# Editing an antibody Fv against the BEN domain of human BEN domain-containing protein 3

Target sequence: VPSPYLLSDKEVREIVQQSLSVGNFAARLLVRLFPELFTAENLRLQYNHSGACNKKQLDPTRLRLIRHYVEAVYPVEKMEEVWHYECIPSIDERCRRPNRKK

Starting Fv: VH: EVQLVESGGGLVQPGRSLRLSCTASGFTFSGYEMSWVRQAPGKGLEWVAEIERKSFNYHTEYAESVKGRFTISRDDSKSIVYLQMNSLRTEDTALYYCTRVDDSSTGRRLLIAFYMDVWGKGTTVTVSS VL: DIQMTQSPSSVSASVGDRVTITCRASQSINNKLNWYQQKPGKAPKLLIYAASSLQSGVPSRFSGSGSGTDFTLTISSLQPEDFASYFCQQEYSLPDTFGGGTKVEME

Modelled complex:
Amino acid sequence: VPSPYLLSDKEVREIVQQSLSVGNFAARLLVRLFPELFTAENLRLQYNHSGACNKKQLDPTRLRLIRHYVEAVYPVEKMEEVWHYECIPSIDERCRRPNRKK
Amino acid sequence: EVQLVESGGGLVQPGRSLRLSCTASGFTFSGYEMSWVRQAPGKGLEWVAEIERKSFNYHTEYAESVKGRFTISRDDSKSIVYLQMNSLRTEDTALYYCTRVDDSSTGRRLLIAFYMDVWGKGTTVTVSS
Amino acid sequence: DIQMTQSPSSVSASVGDRVTITCRASQSINNKLNWYQQKPGKAPKLLIYAASSLQSGVPSRFSGSGSGTDFTLTISSLQPEDFASYFCQQEYSLPDTFGGGTKVEME
């Protein structure tokens, strides 16, 4: 039974094609896989990847799924370095951006 | 030397089928997305189909004009990409290029770009009555 | 589908001239624009990817610029081997689409 967070190969291909960088890809997946955080209430502002600095931790299961898609599309030799220095900062920065007001 | 060599083109009547082959050499074939691009006589370039590498589950996409009639496939053990063309029409007449698609970025930022960095010489398909 | 409008369709130029070719997308494609060179009877050759990144082995007289909808390929000083057709290609979304081409020919 597919998880409610699984993306089709077509959807993943479309997202990666439109992404500017691997970090941008991870941030786009954040928006897609954490829809409850990107409503008008700006819940994302309460979160980061680790839960540090008096914030709540992003759901680790969904974060692992983001990493899974990054690894499937970009099987680079230094994936731990890419994840830590490119993907995580982009995810945390995406959480910090507010929604546009009405 | 990195090379792509297409074969299987020819003259066929409308409604018939052809299978194009593209043999790759000089690089690790299984690590690359592959595509077909065609060029009608005196015309521009038209993307036809693509097939991803194994790590992306061999995902395929097709131009609307060929969807349902053409099938792209690959055999990584032989380093060959195929284009099965069924129900051929006169508007399918073209020089068919096999291409390698590089989705790697250069530099430290891991920029994402999809570009056709290697092209074969093409194989001609003529569909006429 | 994203339409790519390329202009001019042809240009007559002399060795040493600056040649400018433009490509316009029907919607924003960010920097997802590639340029190819095609000589008669030959396969296309990649010149520029990501709007402005020069492919390895391509002479520095070739440059690309633009983002969004408007893009330019410039040949700063035309050489004899540069007489060819040039195509832009968007790779923002499928189907990948090409401009109609620009033929650069000797005056």
């Amino acid at each position: 039974v597919p998880s409610p967070y699984l993306l089709s190969d077509k959807e993943v291909r479309e997202i990666v094609q439109q992404s500017l960088s691997v970090g941008n890809f991870a941030a786009r997946l954040l928006v897609r896989l954490f829809p409850e955080l990107f409503t008008a209430e700006n819940l994302r502002l309460q979160y980061n990847h680790s839960g540090a600095c008096n914030k709540k931790q992003l759901d680790p299961t969904r974060l692992r799924l983001i990493r899974h898609y990054v690894e499937a599309v970009y099987p680079v030799e230094k994936m731990e370095e890419v994840w830590h220095y490119e993907c995580i900062p982009s995810i945390d920065e995406r959480c910090r951006r507010p929604n546009r007001k009405k | 030397e990195v090379q792509l060599v297409e074969s299987g083109g020819g003259l066929v009547q409308p409604g018939r089928s052809l299978r194009l082959s593209c043999t790759a050499s000089g690089f690790t074939f299984s690590g690359y997305e592959m595509s077909w691009v065609r060029q009608a006589p005196g015309k521009g370039l038209e993307w036809v189909a693509e097939i991803e590498r194994k790590s992306f589950n061999y995902h395929t996409e097709y131009a609307e004009s060929v969807k349902g009639r053409f099938t792209i496939s690959r055999d990584d053990s032989k380093s060959i990409v195929y284009l099965q063309m069924n129900s051929l029409r006169t508007e399918d007449t073209a020089l068919y290029y096999c291409t390698r698609v590089d989705d790697s970025s250069t530099g430290r930022r891991l920029l994402i770009a999809f570009y056709m960095d290697v092209w074969g010489k093409g194989t001609t398909v003529t569909v006429s009555s | 589908d994203i339409q790519m409008t390329q202009s001019p369709s042809s240009v007559s130029a002399s060795v040493g001239d600056r040649v400018t070719i433009t490509c316009r997308a029907s919607q924003s494609i960010n920097n997802k624009l590639n340029w190819y060179q095609q000589k008669p009877g030959k396969a296309p050759k990649l010149l520029i990817y990501a709007a402005s990144s020069l492919q390895s082995g391509v002479p520095s007289r070739f440059s690309g610029s633009g983002s969004g909808t408007d893009f330019t390929l410039t040949i700063s000083s035309l050489q004899p081997e540069d007489f060819a057709s040039y195509f832009c290609q968007q790779e923002y979304s499928l189907p990948d689409t090409f401009g109609g081409g620009t033929k650069v020919e000797m005056e």

The site centers on a target helix bearing D9, R13, V16, Q17 and Q18, and continues through the S19–S21 loop to V22, with V73, Y74, V82 and E86 alongside. Binder residues are marked VH or VL, unmarked residues are the target's, and numbering is sequential along each chain. At the start, three VH glutamates form salt bridges with R13, hydrophobic CDR-H3 residues lie along the helix and loop, and VL meets Q17 through S19.

Every structure and binding outcome here is computed, not measured. Each trial edits the template, the best design so far, and is compared with it.

1. With VH L110F + VL E91Q, predicted binding goes up. In CDR-H3, the leucine touched V22, V82 and E86 and made a backbone hydrogen bond with V22, whereas the phenylalanine here touches only E86. VL Q91 sheds a charge while keeping its backbone bond to Q17. The contacts do not readily explain the gain. Both edits enter the template.

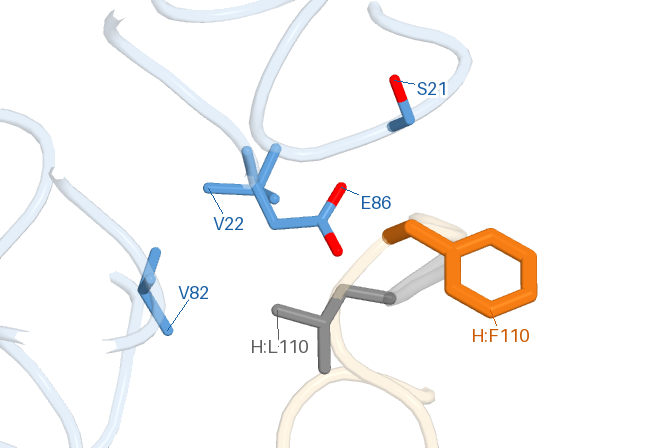
VH L110F near S21, V22, V82 and E86, with the old side chain gray, the new one orange and target residues blue. Only one of the repeated predictions is pictured each time, with dashes for its possible hydrogen bonds; a bond that most other predictions lack is treated as absent in the text.

2. With VH R53T + VH S105V + VL L94F + VL D96W, the binder is predicted to grip the target far worse. In the template, VH R53 bonds to the V73 backbone, VH S105 rests against Y74, and VL D96 bonds to Q17. The edited Fv cannot be placed reliably, so its contacts offer no explanation. The template stands.

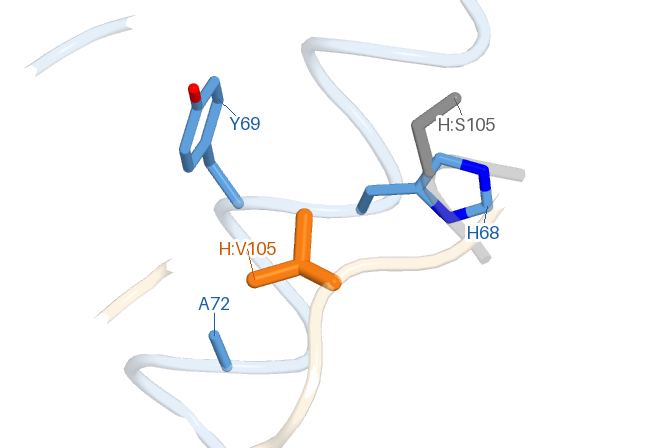
VH S105V near H68, Y69 and A72, with the old binder laid onto the new pose.

3. With VH D102K + VH D103R + VL L94F, the binder is expected to bind more avidly. Neither aspartate had a lasting contact. VH K102 still has none, but VH R103 lies against V73 and bonds to its backbone, while VH R53 loses its own bond there. In CDR-L3, a leucine grazing Q17 becomes a ring against R13. Either new contact could contribute, and all three edits are kept.

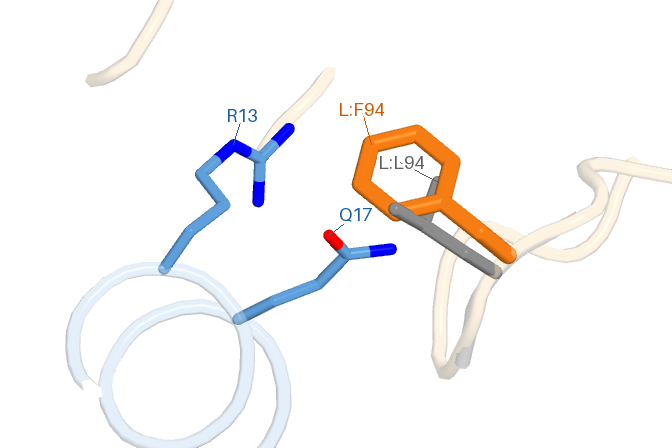
VL L94F beside R13 and Q17.

4. Carrying VH R53T + VH S105V + VL D96W, the modelled binder binds worse than the template. VH position 53 is out of contact before and after. The valine adds V22 to the serine's Y74 contact, and the tryptophan covers Q17, which the aspartate only brushed. Hydrogen bonds from VH N57 to D9 and VL K32 to the Q17 backbone disappear, perhaps offsetting the added packing. The edits are dropped.

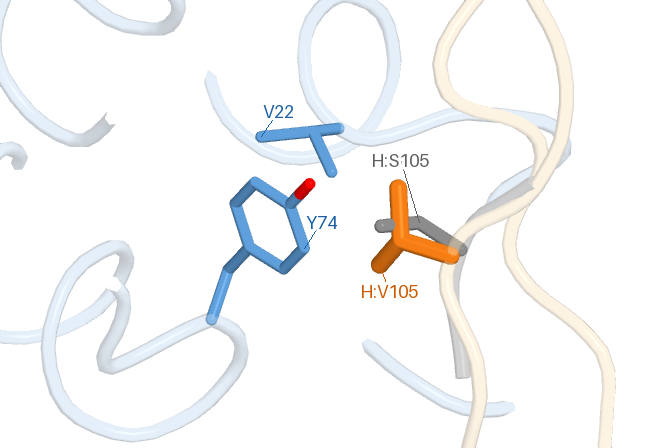
VH S105V beside V22 and Y74.

5. The binder bearing VH Y32S + VL D96W is predicted to stick about as well as the template. Neither residue at VH position 32 engages the target. The tryptophan again settles against Q17, while hydrogen bonds elsewhere are both gained and lost, suggesting an even trade. The template is unchanged.

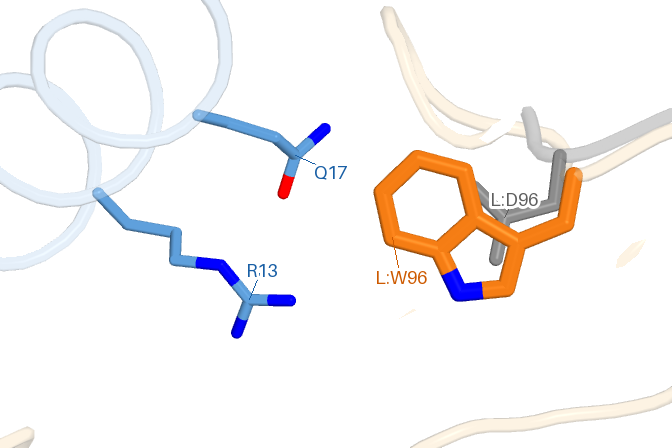
VL D96W beside R13 and Q17.

6. With VH R53T + VH S105V + VL S53N + VL D96W, computed binding goes down. This repeats trial 4 with an added CDR-L2 edit that makes no steady contact. The valine again spans V22 and Y74, but the tryptophan only skims R13 and Q17, and VL F94 loses its packing against R13. Crowding between the two CDR-L3 rings is one possible cause. Nothing is kept.

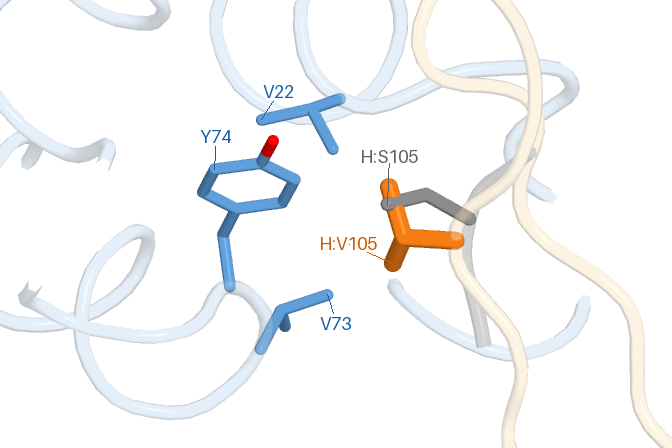
VH S105V beside V22, V73 and Y74.

7. With VH N57K + VH R109T + VL F94R, the binder's predicted grip weakens. The lysine turns a hydrogen bond with D9 into a salt bridge, and VH position 109 stays peripheral. VL R94, however, puts a positive charge beside R13, which loses its salt bridge to VH E50 while gaining one to VH E33. Repulsion plausibly outweighs the gains, and the template stands.

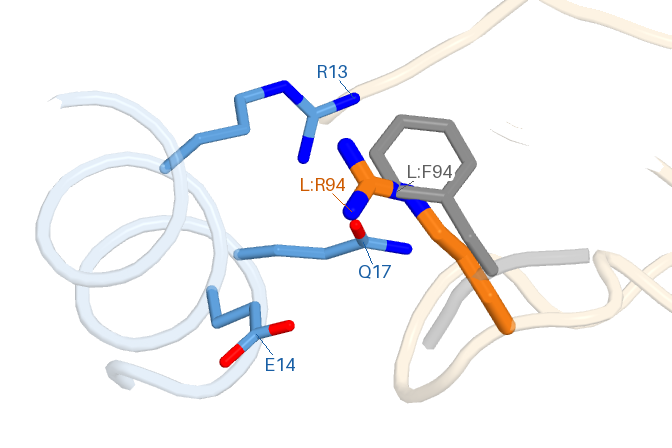
VL F94R beside R13, E14 and Q17.

8. With VH R103V + VH F114N + VL S93T + VL F94Q, the binder is expected to bind less avidly. Valine cannot reproduce the arginine's bond to the V73 backbone. VH F114 covered R13, V16 and Q17, and VL F94 lay against R13, but their polar replacements make only glancing contact. VL position 93 remains marginal. Any of these losses could matter, and the edits are discarded.

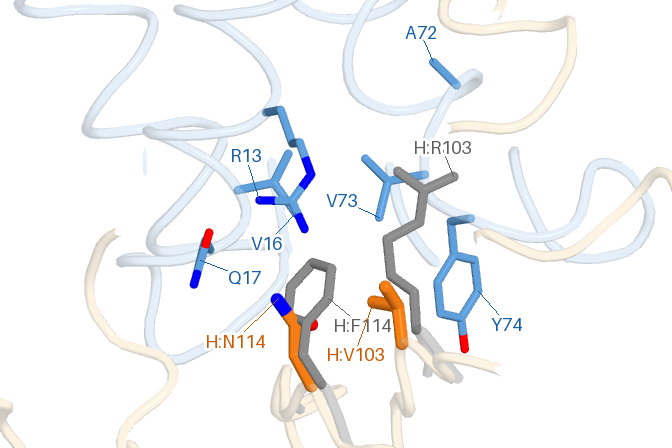
VH F114N and VH R103V with R13, V16, Q17, V73 and Y74.

9. Carrying VH Y32S + VH R53T + VL D96W, the binder is predicted to bind like the template. Neither VH position has a steady contact before or after, and the tryptophan again lies against Q17. Only VH R53T separates this design from trial 5, suggesting that the arginine is dispensable in this setting. The template stays.

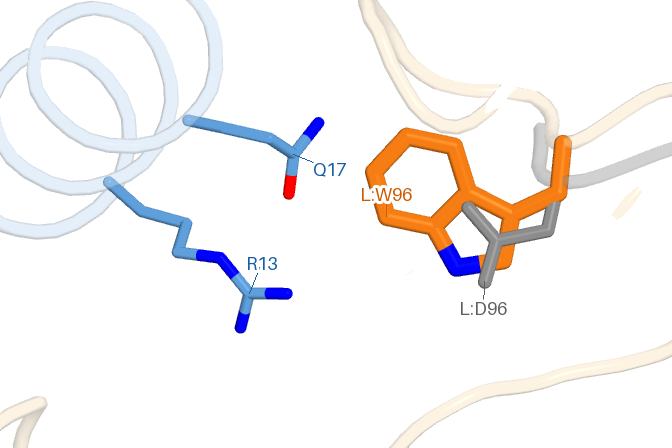
VL D96W with R13 and Q17.

10. The binder bearing VH F114H + VL K32L is computed to stick far worse than the template. Histidine is smaller and more polar than the ring that covered R13, V16 and Q17. Leucine cannot donate the lysine's hydrogen bonds to the Q17 and S19 backbone. Either change could be costly, but no reliable pose emerges to show which. Both are dropped.

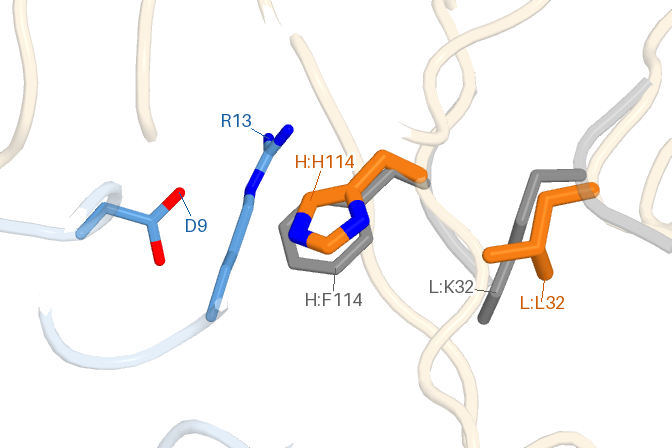
VH F114H and VL K32L with D9 and R13, the old binder laid onto the new pose.

11. With VL Y92T + VL F94Q, predicted binding falls. The tyrosine lay against Q18 and the phenylalanine against R13, whereas their smaller replacements scarcely reach the helix. VL K32 also loses its packing with Q18. CDR-L3 seems to benefit from broad rings against these long side chains, though the two edits are not separated. Neither is kept.

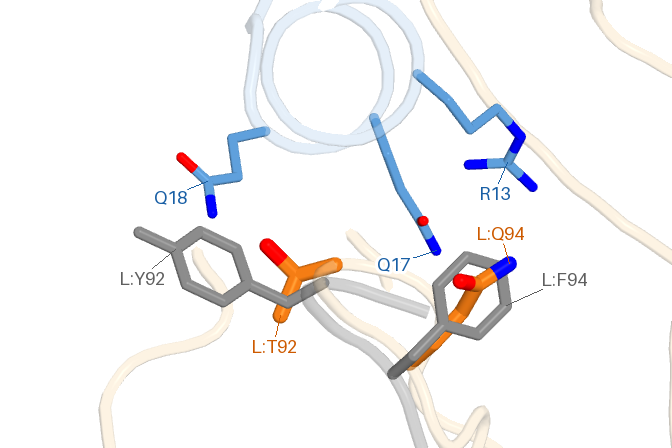
VL Y92T and VL F94Q beside R13, Q17 and Q18.

12. With VH E33I + VH S105V + VH T106I + VL D96W, the binder is predicted to grip the target far better. VH E33 had no steady contact in the template, and its replacement grazes R13. VH position 106 stays out of contact. The valine adds V22 to Y74, and the tryptophan covers Q17, but both did so in trial 4 as well. The difference may therefore lie in the isoleucines, perhaps through removal of a poorly paired charge, or in retaining VH R53. All four edits enter the template.

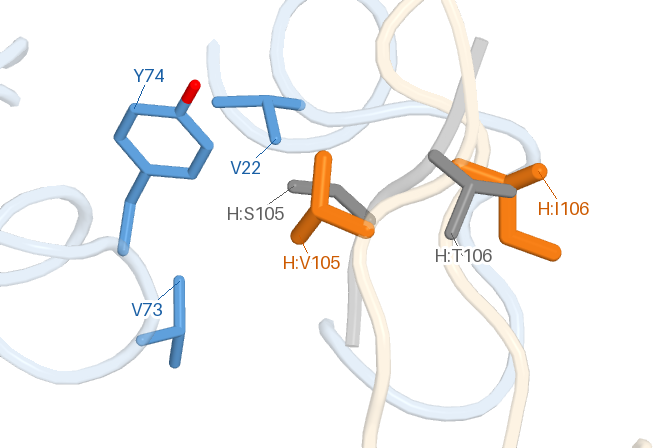
VH S105V and VH T106I with V22, V73 and Y74.

13. With VH R103L + VL Q91Y + VL S93K + VL W96Y, the binder is expected to bind far less avidly. The leucine touches V73 and Y74 but forfeits the arginine's bond to the V73 backbone. VL Y91 keeps the backbone bond to Q17, VL K93 stays peripheral, and VL Y96 adds hydrogen bonds to R13 and Q17. Those additions apparently fail to offset the losses, which include VH E52 and VH F56 packing against R13. The template stands.

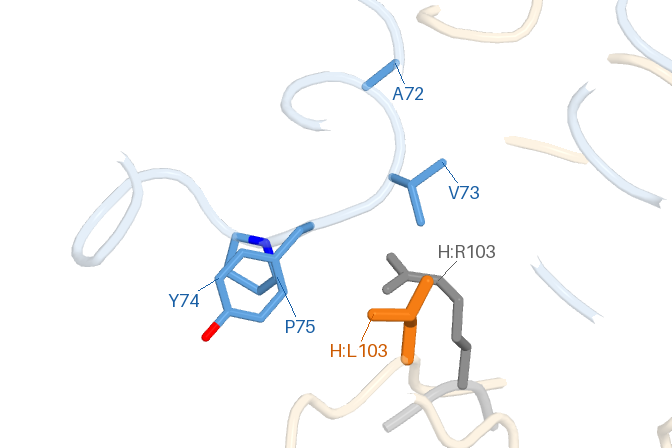
VH R103L beside A72, V73, Y74 and P75.

14. Carrying VH V105S + VL S93K, the modelled binder binds far worse than the template. The serine trades packing against V22 and Y74 for a hydrogen bond to Y74, and VH F110 loses its Y74 contact. This suggests that the patch prefers a nonpolar partner. Yet VL K93, although it only brushes E14 and Q18, also appears in trial 13 and may share the blame. Both edits are dropped.

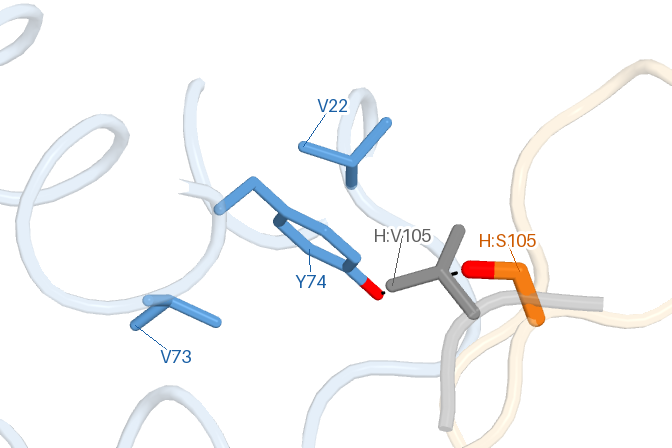
VH V105S beside V22, V73 and Y74.

15. The binder bearing VH R108G + VH F110I + VL W96Y is predicted to stick far worse than the template. By now VH F110 bonds to the V22 backbone and touches V22, Y74, V82 and E86. Isoleucine keeps all but Y74, while neighboring CDR-H3 residues lose contacts with V16, L20 and V22. The glycine, marginal at E86 like the arginine before it, may loosen the loop. VL Y96 again adds hydrogen bonds without rescuing the design. The template is retained.

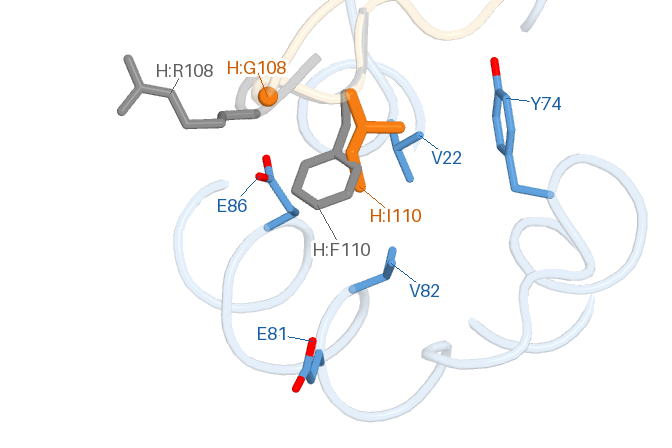
VH F110I and VH R108G with V22, Y74, E81, V82 and E86.

The best design comes from trial 12 and is predicted to bind far better than the start. It carries VH E33I + D102K + D103R + S105V + T106I + L110F and VL E91Q + L94F + D96W.

Final Fv: VH: EVQLVESGGGLVQPGRSLRLSCTASGFTFSGYIMSWVRQAPGKGLEWVAEIERKSFNYHTEYAESVKGRFTISRDDSKSIVYLQMNSLRTEDTALYYCTRVKRSVIGRRFLIAFYMDVWGKGTTVTVSS VL: DIQMTQSPSSVSASVGDRVTITCRASQSINNKLNWYQQKPGKAPKLLIYAASSLQSGVPSRFSGSGSGTDFTLTISSLQPEDFASYFCQQQYSFPWTFGGGTKVEME

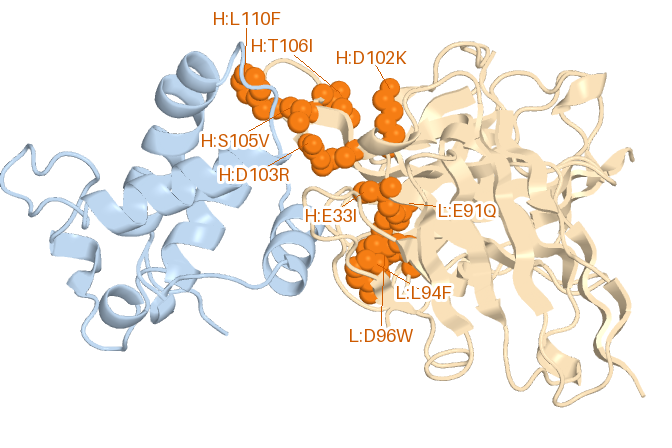
The final complex, with the target pale blue, the binder pale orange and side chains that differ from the start as orange spheres.

The predictions favor a binder that surrounds R13 with acids (VH E50 and VH E52) and aromatic rings (VH F56, VH F114 and VL F94). Across V16, L20, V22 and Y74, they favor a nonpolar CDR-H3 surface built from VH V105, VH F110, VH L111 and VH I112. Exposed target backbone is met by hydrogen-bond donors, VH R103 at V73 and VL K32 at S19, while VL Y92 and VL W96 cover Q18 and Q17.

They disfavor designs that put a positive charge at VL position 94, replace the interface rings with smaller or more polar side chains, or include VL S93K. Because the edits came in groups, these preferences apply most securely to combinations: an extra hydrogen bond or packing contact does not by itself ensure better predicted binding.